Nanobody replacements against a putative DNA alkylation repair enzyme

The target is a putative DNA alkylation repair enzyme from Bacillota, possibly a single domain of it: MNIFEIFYASRNEENSKKMAAYMKNKFEFLGIAKHERAKLSKDFLKQHKKDISIDWEFIFKCYDMPEREFHYLALDYILL

The starting binder is a nanobody, numbered sequentially along its chain: EVQLVESGGGLVQAGGSLRLSCVASGILTDDTVLAWYRQPPGNERDWVATIVRGISYYADSVKGRFTVSRDNAKNTLYLQMNSLEPEDTATYYCWDMEDPIWGQGTLVTVSS

This is the structural model for those sequences.
Amino acid sequence: MNIFEIFYASRNEENSKKMAAYMKNKFEFLGIAKHERAKLSKDFLKQHKKDISIDWEFIFKCYDMPEREFHYLALDYILL
Amino acid sequence: EVQLVESGGGLVQAGGSLRLSCVASGILTDDTVLAWYRQPPGNERDWVATIVRGISYYADSVKGRFTVSRDNAKNTLYLQMNSLEPEDTATYYCWDMEDPIWGQGTLVTVSS
């Protein structure tokens, strides 16, 4: 599974509603807590630390997604 | 919510230069990922440039002509646009990728 499918498979609808409400519904959420998000993305980010250039298409794809966790994934990637 | 306000747009002749500013309401750090986008009339927004940790990235269409920079002490992002072409005509937006909400933008019109 690619990283988008991995994140989506770990969605939690109850947490999604709580997280969205906390942010006054400005953003949608998958409902994945930060520590679980870090575990899910660990191997992906480790692999991409070896990259010689930034994959901007990946970043743009993350921001095409409405869920905030994908935006955080893009930021984690940029800040490697 | 970090609010970003774009300014510095206007009418300029082809071959000219223009500097856009983007003032943030919050504190900017080197880890803040800031970007410029533009939307030509009747078209979708296109990525122009991103700056983070002192490293700048550019779309191929603007490389060598545009320079992105920031002054964290002034909470301001800049876009220096040189050798402007009519194809650069667009509304220009600055964007904090941690708070990805679009503002009003600033219109740049390049006449031939």
């Amino acid at each position: 599974m690619n990283i988008f499918e991995i994140f989506y498979a770990s969605r939690n609808e109850e947490n999604s509603k709580k997280m969205a409400a906390y942010m006054k519904n400005k953003f949608e959420f998958l409902g994945i807590a930060k520590h679980e998000r870090a575990k899910l993305s660990k191997d992906f980010l480790k692999q991409h630390k070896k990259d010689i250039s930034i994959d901007w298409e990946f970043i743009f794809k993350c921001y095409d997604m409405p869920e905030r966790e994908f935006h955080y994934l893009a930021l984690d990637y940029i800040l490697l | 919510e970090v609010q970003l306000v774009e300014s510095g747009g206007g009418l300029v002749q082809a071959g000219g230069s223009l500097r856009l500013s983007c003032v943030a309401s919050g504190i900017l750090t080197d880890d803040t990922v800031l970007a410029w986008y533009r939307q030509p009339p009747g078209n979708e927004r296109d990525w122009v440039a991103t700056i983070v940790r002192g490293i700048s990235y550019y779309a191929d269409s603007v490389k060598g002509r545009f320079t992105v920079s920031r002054d964290n002490a002034k909470n301001t992002l800049y876009l220096q646009m040189n050798s402007l072409e009519p194809e650069d005509t667009a509304t220009y937006y600055c964007w904090d990728m941690e708070d990805p909400i679009w503002g009003q933008g600033t219109l740049v019109t390049v006449s031939s």

All structures and outcomes described here come from computation, and none has been measured in an experiment.

The first trial makes the replacement M97H in the binder's CDR3, and binding is expected to decrease relative to the starting design. M97 lies against target Y63 and I78, with a backbone hydrogen bond to Y63. Histidine keeps these contacts, adds a hydrogen bond to Y63 and reaches L75, while binder Y37 meets target F60 and binder Y57 leaves target W56. A flexible, nonpolar methionine may suit this largely hydrophobic patch better than a polar ring does. The starting sequence remains the working design.

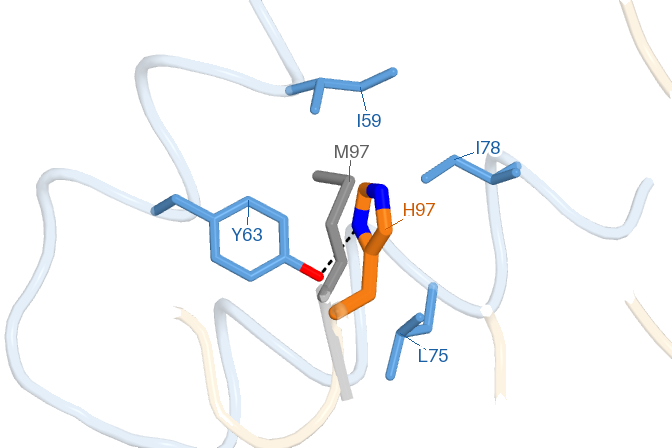
M97H is shown with target I59, Y63, L75 and I78, with the old side chain in gray, the new one in orange and the target's residues in blue. Here and below, any dashes link polar atoms that lie close in one sampled model; a bond that most other predictions lack is treated as absent in the text.

When it comes to W95Y, at the base of CDR3, predicted binding gets much worse. W95 rests against target Y63, and with tyrosine in its place the binder has no reliably modelled position on the target. An aromatic ring alone is evidently insufficient, and the broader surface of tryptophan probably matters. W95 stays.

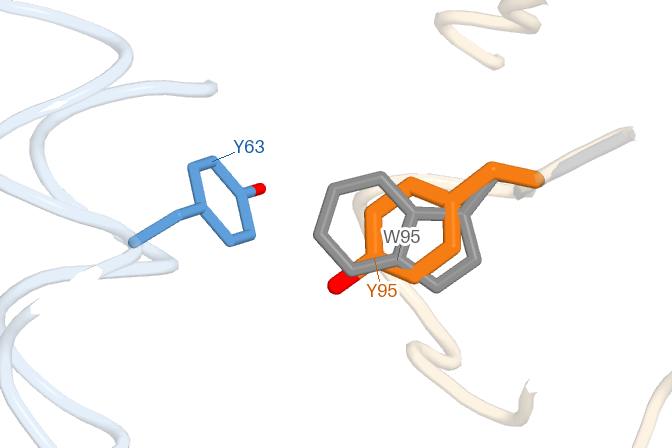
W95Y is shown beside target Y63, with the variant superimposed on the earlier design's pose.

Together, S56A in CDR2 and E98N in CDR3 enhance predicted affinity for the target. Binder position 56 makes no lasting contact as either serine or alanine. N98 does what the glutamate did, hydrogen bonding through its backbone to target R68 and lying against L75, while binder M97 loses touch with I78. The contacts do not explain the gain, and neither replacement can be credited alone. Both enter the working design.

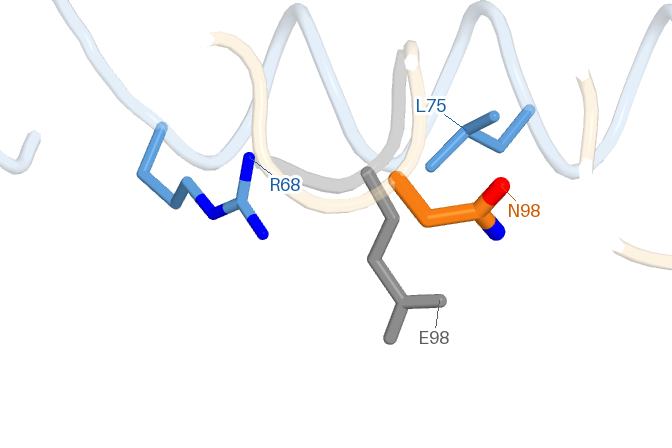
E98N is shown with target R68 and L75.

All told, the I101Q variant, altered in CDR3, is predicted to bind about as well as the working design. Isoleucine touches target K26 and F27, whereas glutamine touches only K26. This suggests that hydrophobic contact from this position to the F27 loop contributes little. The replacement is not carried forward.

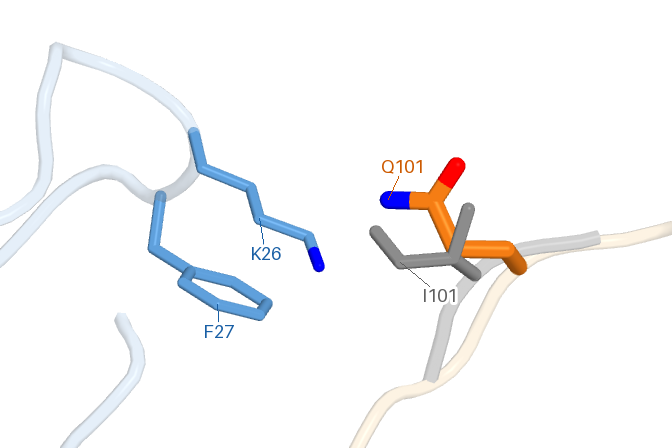
I101Q is shown with target K26 and F27.

Once V33L in CDR1 is combined with Y57R in CDR2, binding is expected to fall far below that of the working design. V33 sits against L75 and I78 on a target helix, and Y57 covers target I54 and W56. The variant finds no dependable binding arrangement. Leucine may crowd the helix, or arginine may bring a charge to a surface suited to an aromatic ring, but the trial cannot separate these possibilities. Neither is kept.

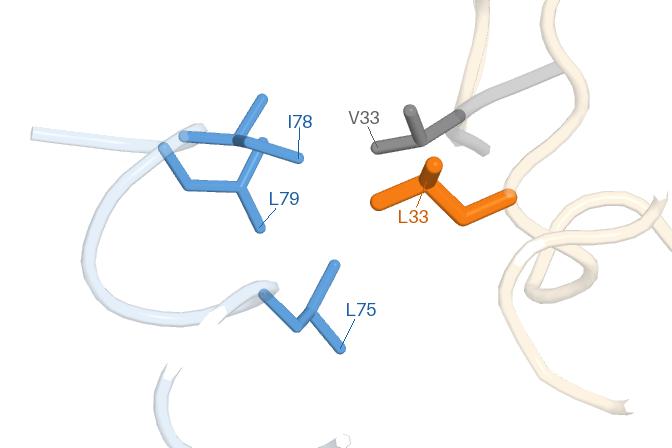
V33L is shown with target L75, I78 and L79.

With Y57I in CDR2 and D99T in CDR3, predicted binding gets much worse. The pair removes both the ring that lies on target I54 and W56 and the carboxylate that forms a salt bridge with target K26. No convincing complex emerges, and either loss could be responsible. The working design keeps Y57 and D99.

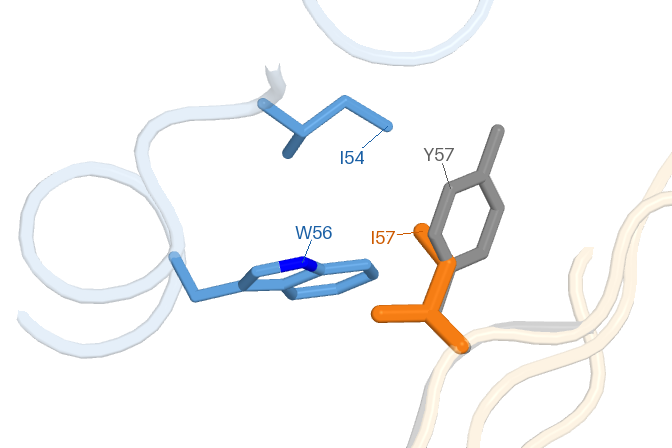
Y57I is shown with target I54 and W56, with the variant superimposed on the earlier design's pose.

The single replacement D99G in CDR3 reduces predicted affinity. Glycine gives up the salt bridge to target K26 and makes a backbone hydrogen bond to R68 instead. Binder M97 regains I78, but binder D31, Y57 and N98 lose their contacts with target L79, W56 and L75, respectively. The missing charge, perhaps together with a looser loop, seems to cost more than the new bond repays. D99 is retained.

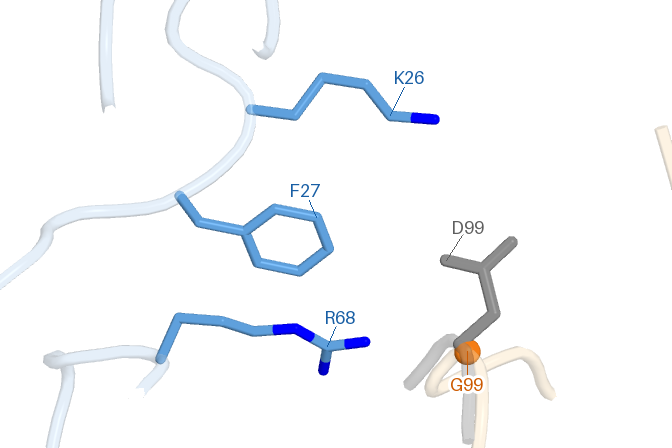
D99G is shown with target K26, F27 and R68.

Overall, the variant carrying T50M and Y57W, both in CDR2, is predicted to bind more weakly. Methionine keeps the threonine's contact with target W56 and extends to I78, tryptophan covers I54 and W56 as tyrosine did, and binder V33 picks up L79. The contacts give no clear reason for the decline, although the combined bulk may fit less comfortably around target W56. Both replacements are set aside.

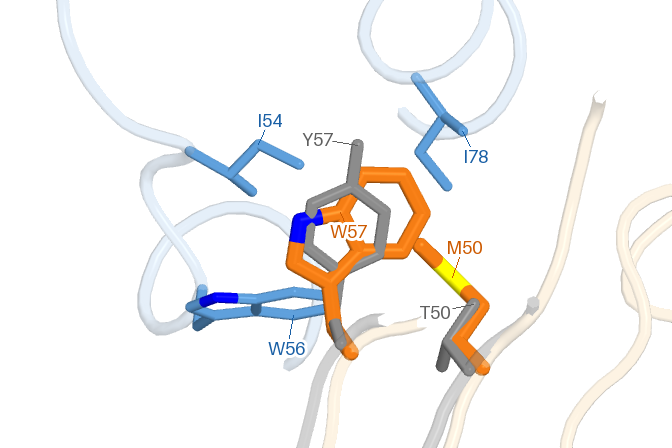
T50M and Y57W are shown with target I54, W56 and I78.

Once D31N is introduced in CDR1, binding is expected to stay roughly level with the working design. Aspartate lies against target L79, which asparagine only grazes, while binder V33 gains contact with L79 and binder V52 with I78. Neither the charge at position 31 nor its contact appears essential, perhaps because neighbors can cover the same surface. The working design is unchanged.

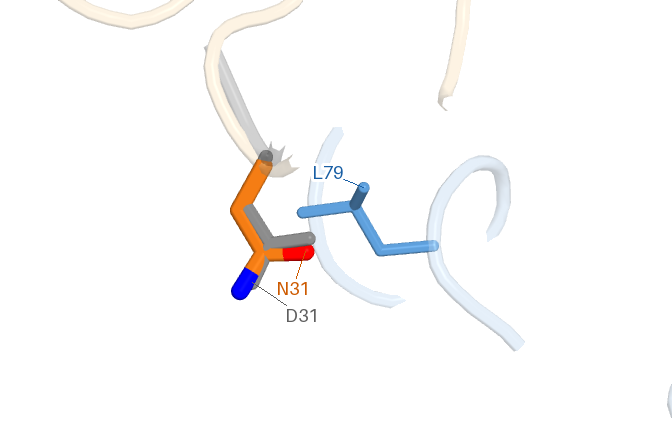
D31N is shown beside target L79.

In the case of V52Q, in CDR2, predicted binding gets worse. Valine only brushes target I78 and L79, and glutamine brushes L79 alone. Larger changes occur elsewhere, as binder D31, V33 and T50 lose contacts with target L79, I78 and W56, respectively. Framework residues Y37 and R45 meet target F60, and R45 forms a salt bridge with target D64. The longer, polar side chain may shift the binder toward a less favorable seating, so V52 stays.

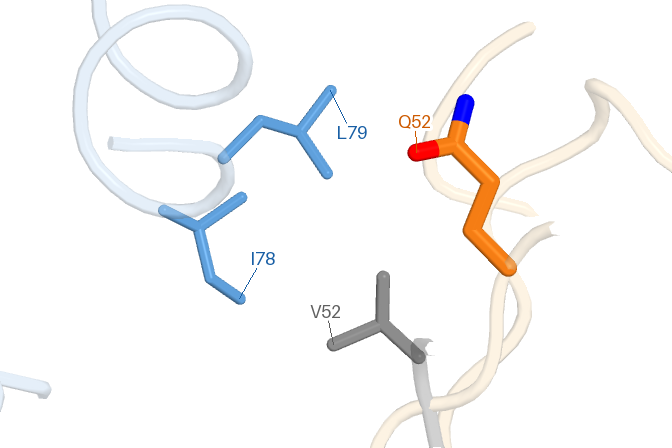
V52Q is shown with target I78 and L79.

The paired replacements Y57V in CDR2 and N98L in CDR3 sharply reduce predicted affinity. In the working design, Y57 lies on target I54 and W56, and N98 touches L75 while its backbone bonds to R68. The variant cannot be placed on the target with any certainty. Both new side chains are hydrophobic, but they may have the wrong shape for these sites, and their effects cannot be told apart. Neither is adopted.

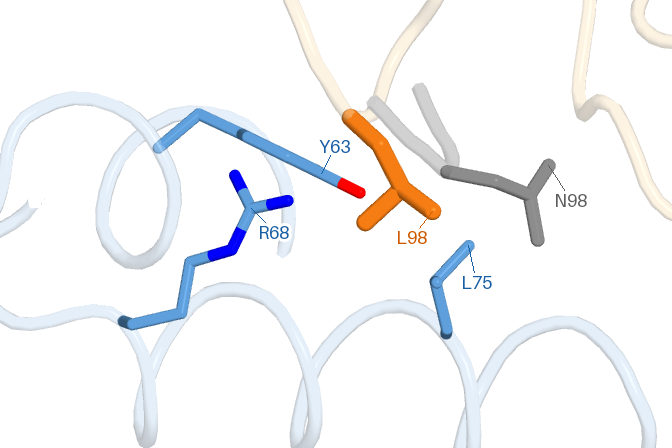
N98L is shown with target Y63, R68 and L75.

On balance, the N98S variant, changed in CDR3, is predicted to bind much as the working design does. Serine preserves the backbone hydrogen bond to target R68 but no longer reaches L75. Binder M97 gains I78, and binder V33 takes over from D31 in touching L79. The backbone bond thus seems to matter more than contact with L75 from this position. N98 remains.

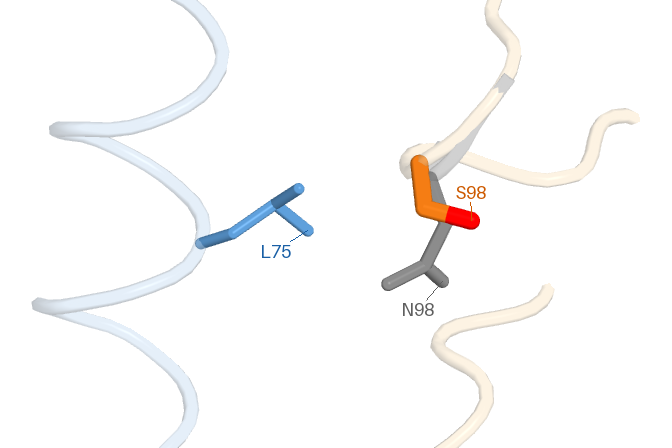
N98S is shown beside target L75.

Once V33Y in CDR1 and Y57F in CDR2 are considered together, binding is expected to decrease greatly. The contacts of V33 with target L75 and I78, and of Y57 with target I54 and W56, give way to an unresolved complex. Phenylalanine removes only a hydroxyl, whereas tyrosine adds a whole ring close to the helix. Crowding at position 33 is therefore plausible, though unproven by a paired trial. The pair is dropped.

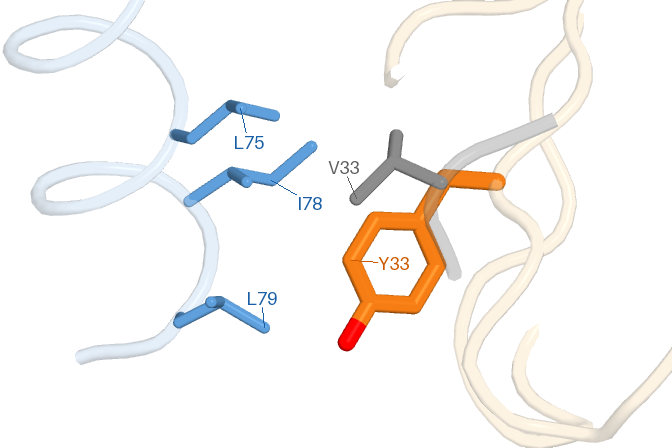
V33Y is shown with target L75, I78 and L79.

As for N98V, in CDR3, predicted binding gets much worse. The variant has no trustworthy pose in which to look for the asparagine's bond to target R68 or its contact with L75. Glutamate, asparagine and serine all support that backbone bond, and all are polar and unbranched at the beta carbon. Valine is nonpolar and branched there, so it may disfavor the loop shape that presents the backbone to R68. N98 is kept.

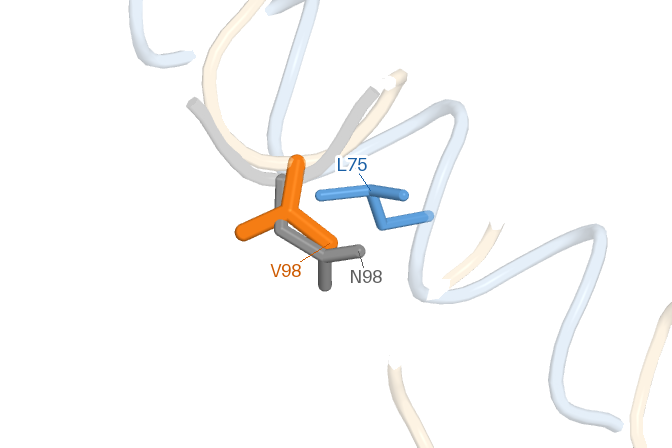
N98V is shown beside target L75.

The replacement T29I in CDR1 enhances predicted affinity. Neither threonine nor isoleucine makes persistent contact with the target, so the effect is presumably indirect, perhaps through the shape of the loop. Binder V33 shifts from target L75 to L79, which binder D31 releases, and binder V52 settles against I78. Binder R53 gains a hydrogen bond to the backbone of target L80. T29I joins S56A and E98N in the working design.

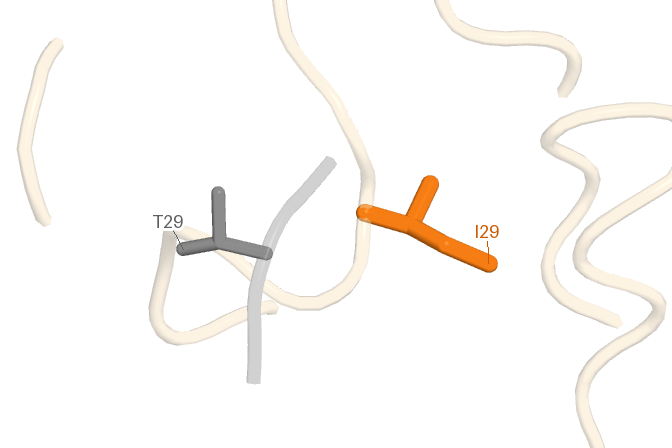
T29I is shown with the earlier binder superimposed on the new pose, and no target residue is near enough to be drawn.

All told, the variant with V33M in CDR1 and P100M in CDR3 is predicted to bind far more weakly. M33 touches target I78 and L79, just as valine did. Proline lies against target F27 and Y63, whereas M100 keeps Y63 and trades F27 for H71. Binder M97 loses A74 and L75, and the salt bridge from binder D99 to K26 disappears. These losses cluster in CDR3, suggesting that the rigid proline helps hold the loop in shape, although V33M may share the responsibility. Neither is carried forward.

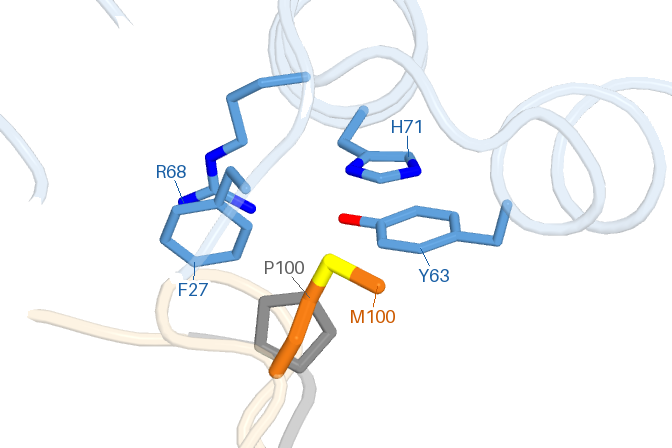
P100M is shown with target F27, Y63, R68 and H71.

Once D99Q is made in CDR3, binding is expected to drop steeply relative to the working design. Glutamine is longer than aspartate and neutral, so it cannot form the salt bridge with target K26, and no reliable complex is obtained. Together with the glycine and threonine variants, this points to a preference for negative charge here, though the short side chain may also help shape the loop. D99 stays.

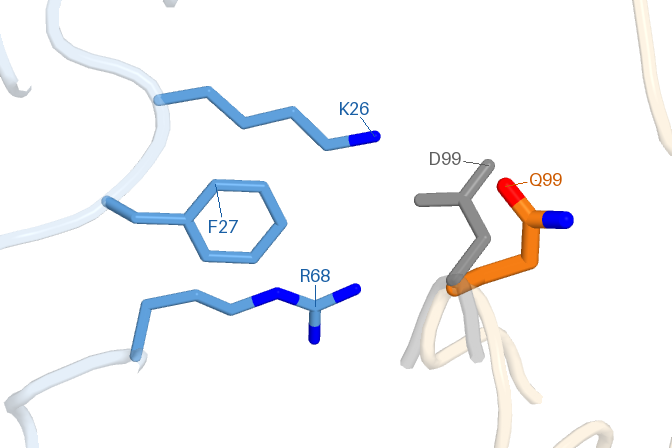
D99Q is shown with target K26, F27 and R68.

When it comes to I101S, in CDR3, predicted binding gets better. Isoleucine touches target K26 in the working design, while serine makes no regular contact, and binder V33 also lets go of L79. The contacts do not account for the improvement. Since glutamine was about neutral in an earlier background, any benefit may come from small size more than from polarity alone. I101S is carried forward.

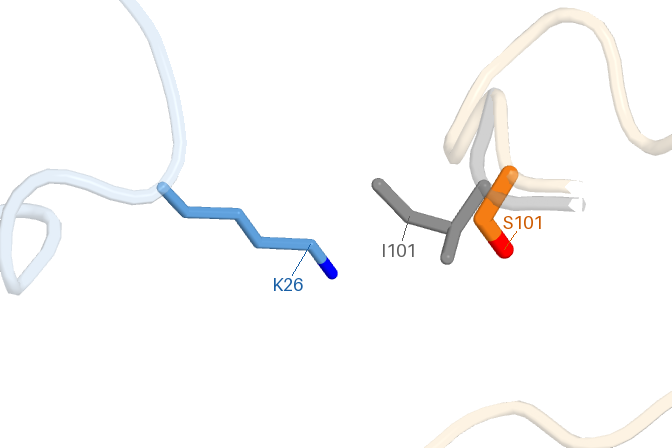
I101S is shown beside target K26.

The best design overall carries T29I, S56A, E98N and I101S, and it is predicted to bind far better than the starting nanobody, with a confidently modelled interface: EVQLVESGGGLVQAGGSLRLSCVASGILIDDTVLAWYRQPPGNERDWVATIVRGIAYYADSVKGRFTVSRDNAKNTLYLQMNSLEPEDTATYYCWDMNDPSWGQGTLVTVSS

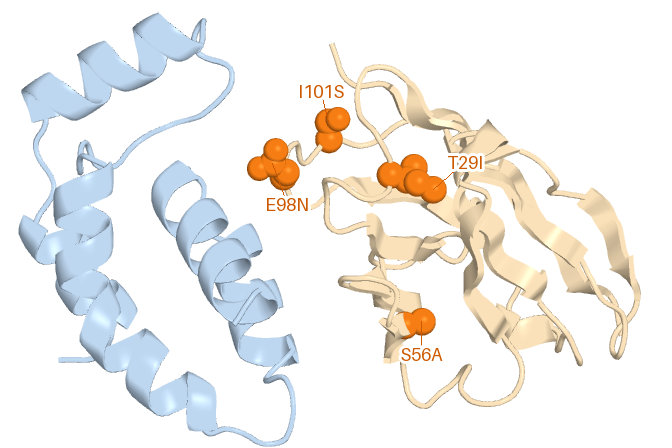
The whole final complex is shown with the target in pale blue, the binder in pale orange and the side chains that differ from the start as orange spheres.

The predictions favor a binder that covers the target's hydrophobic helical surface with closely fitted side chains. Framework W47 lies on target W56 and F60, and T50 and Y57 of CDR2 also meet W56, with Y57 extending to I54. The compact valines at binder positions 33 and 52 touch target I78, while binder R53 lies along L79 and hydrogen bonds to its backbone. W47 and R53 were never varied, and positions 33, 50 and 57 changed only in pairs, so their individual requirements are less certain.

In CDR3, the predictions favor tryptophan at 95 against target Y63, and flexible, nonpolar methionine at 97 across Y63, A74, L75 and I78. Position 98 suits a polar residue such as asparagine or serine, with its backbone bonded to target R68. Position 99 suits aspartate, paired with target K26, and proline at 100 is probably worth preserving against F27 and Y63. Outside the direct contacts, isoleucine at 29 and serine at 101 are favored.

The computed outcomes argue against a smaller ring at 95, histidine at 97, valine at 98, loss of the charge at 99 and glutamine at 52. They also advise caution about enlarging position 33 or replacing Y57. Extra contacts alone do not predict tighter binding to this target, and the gains come from replacements that leave the central contacts largely in place.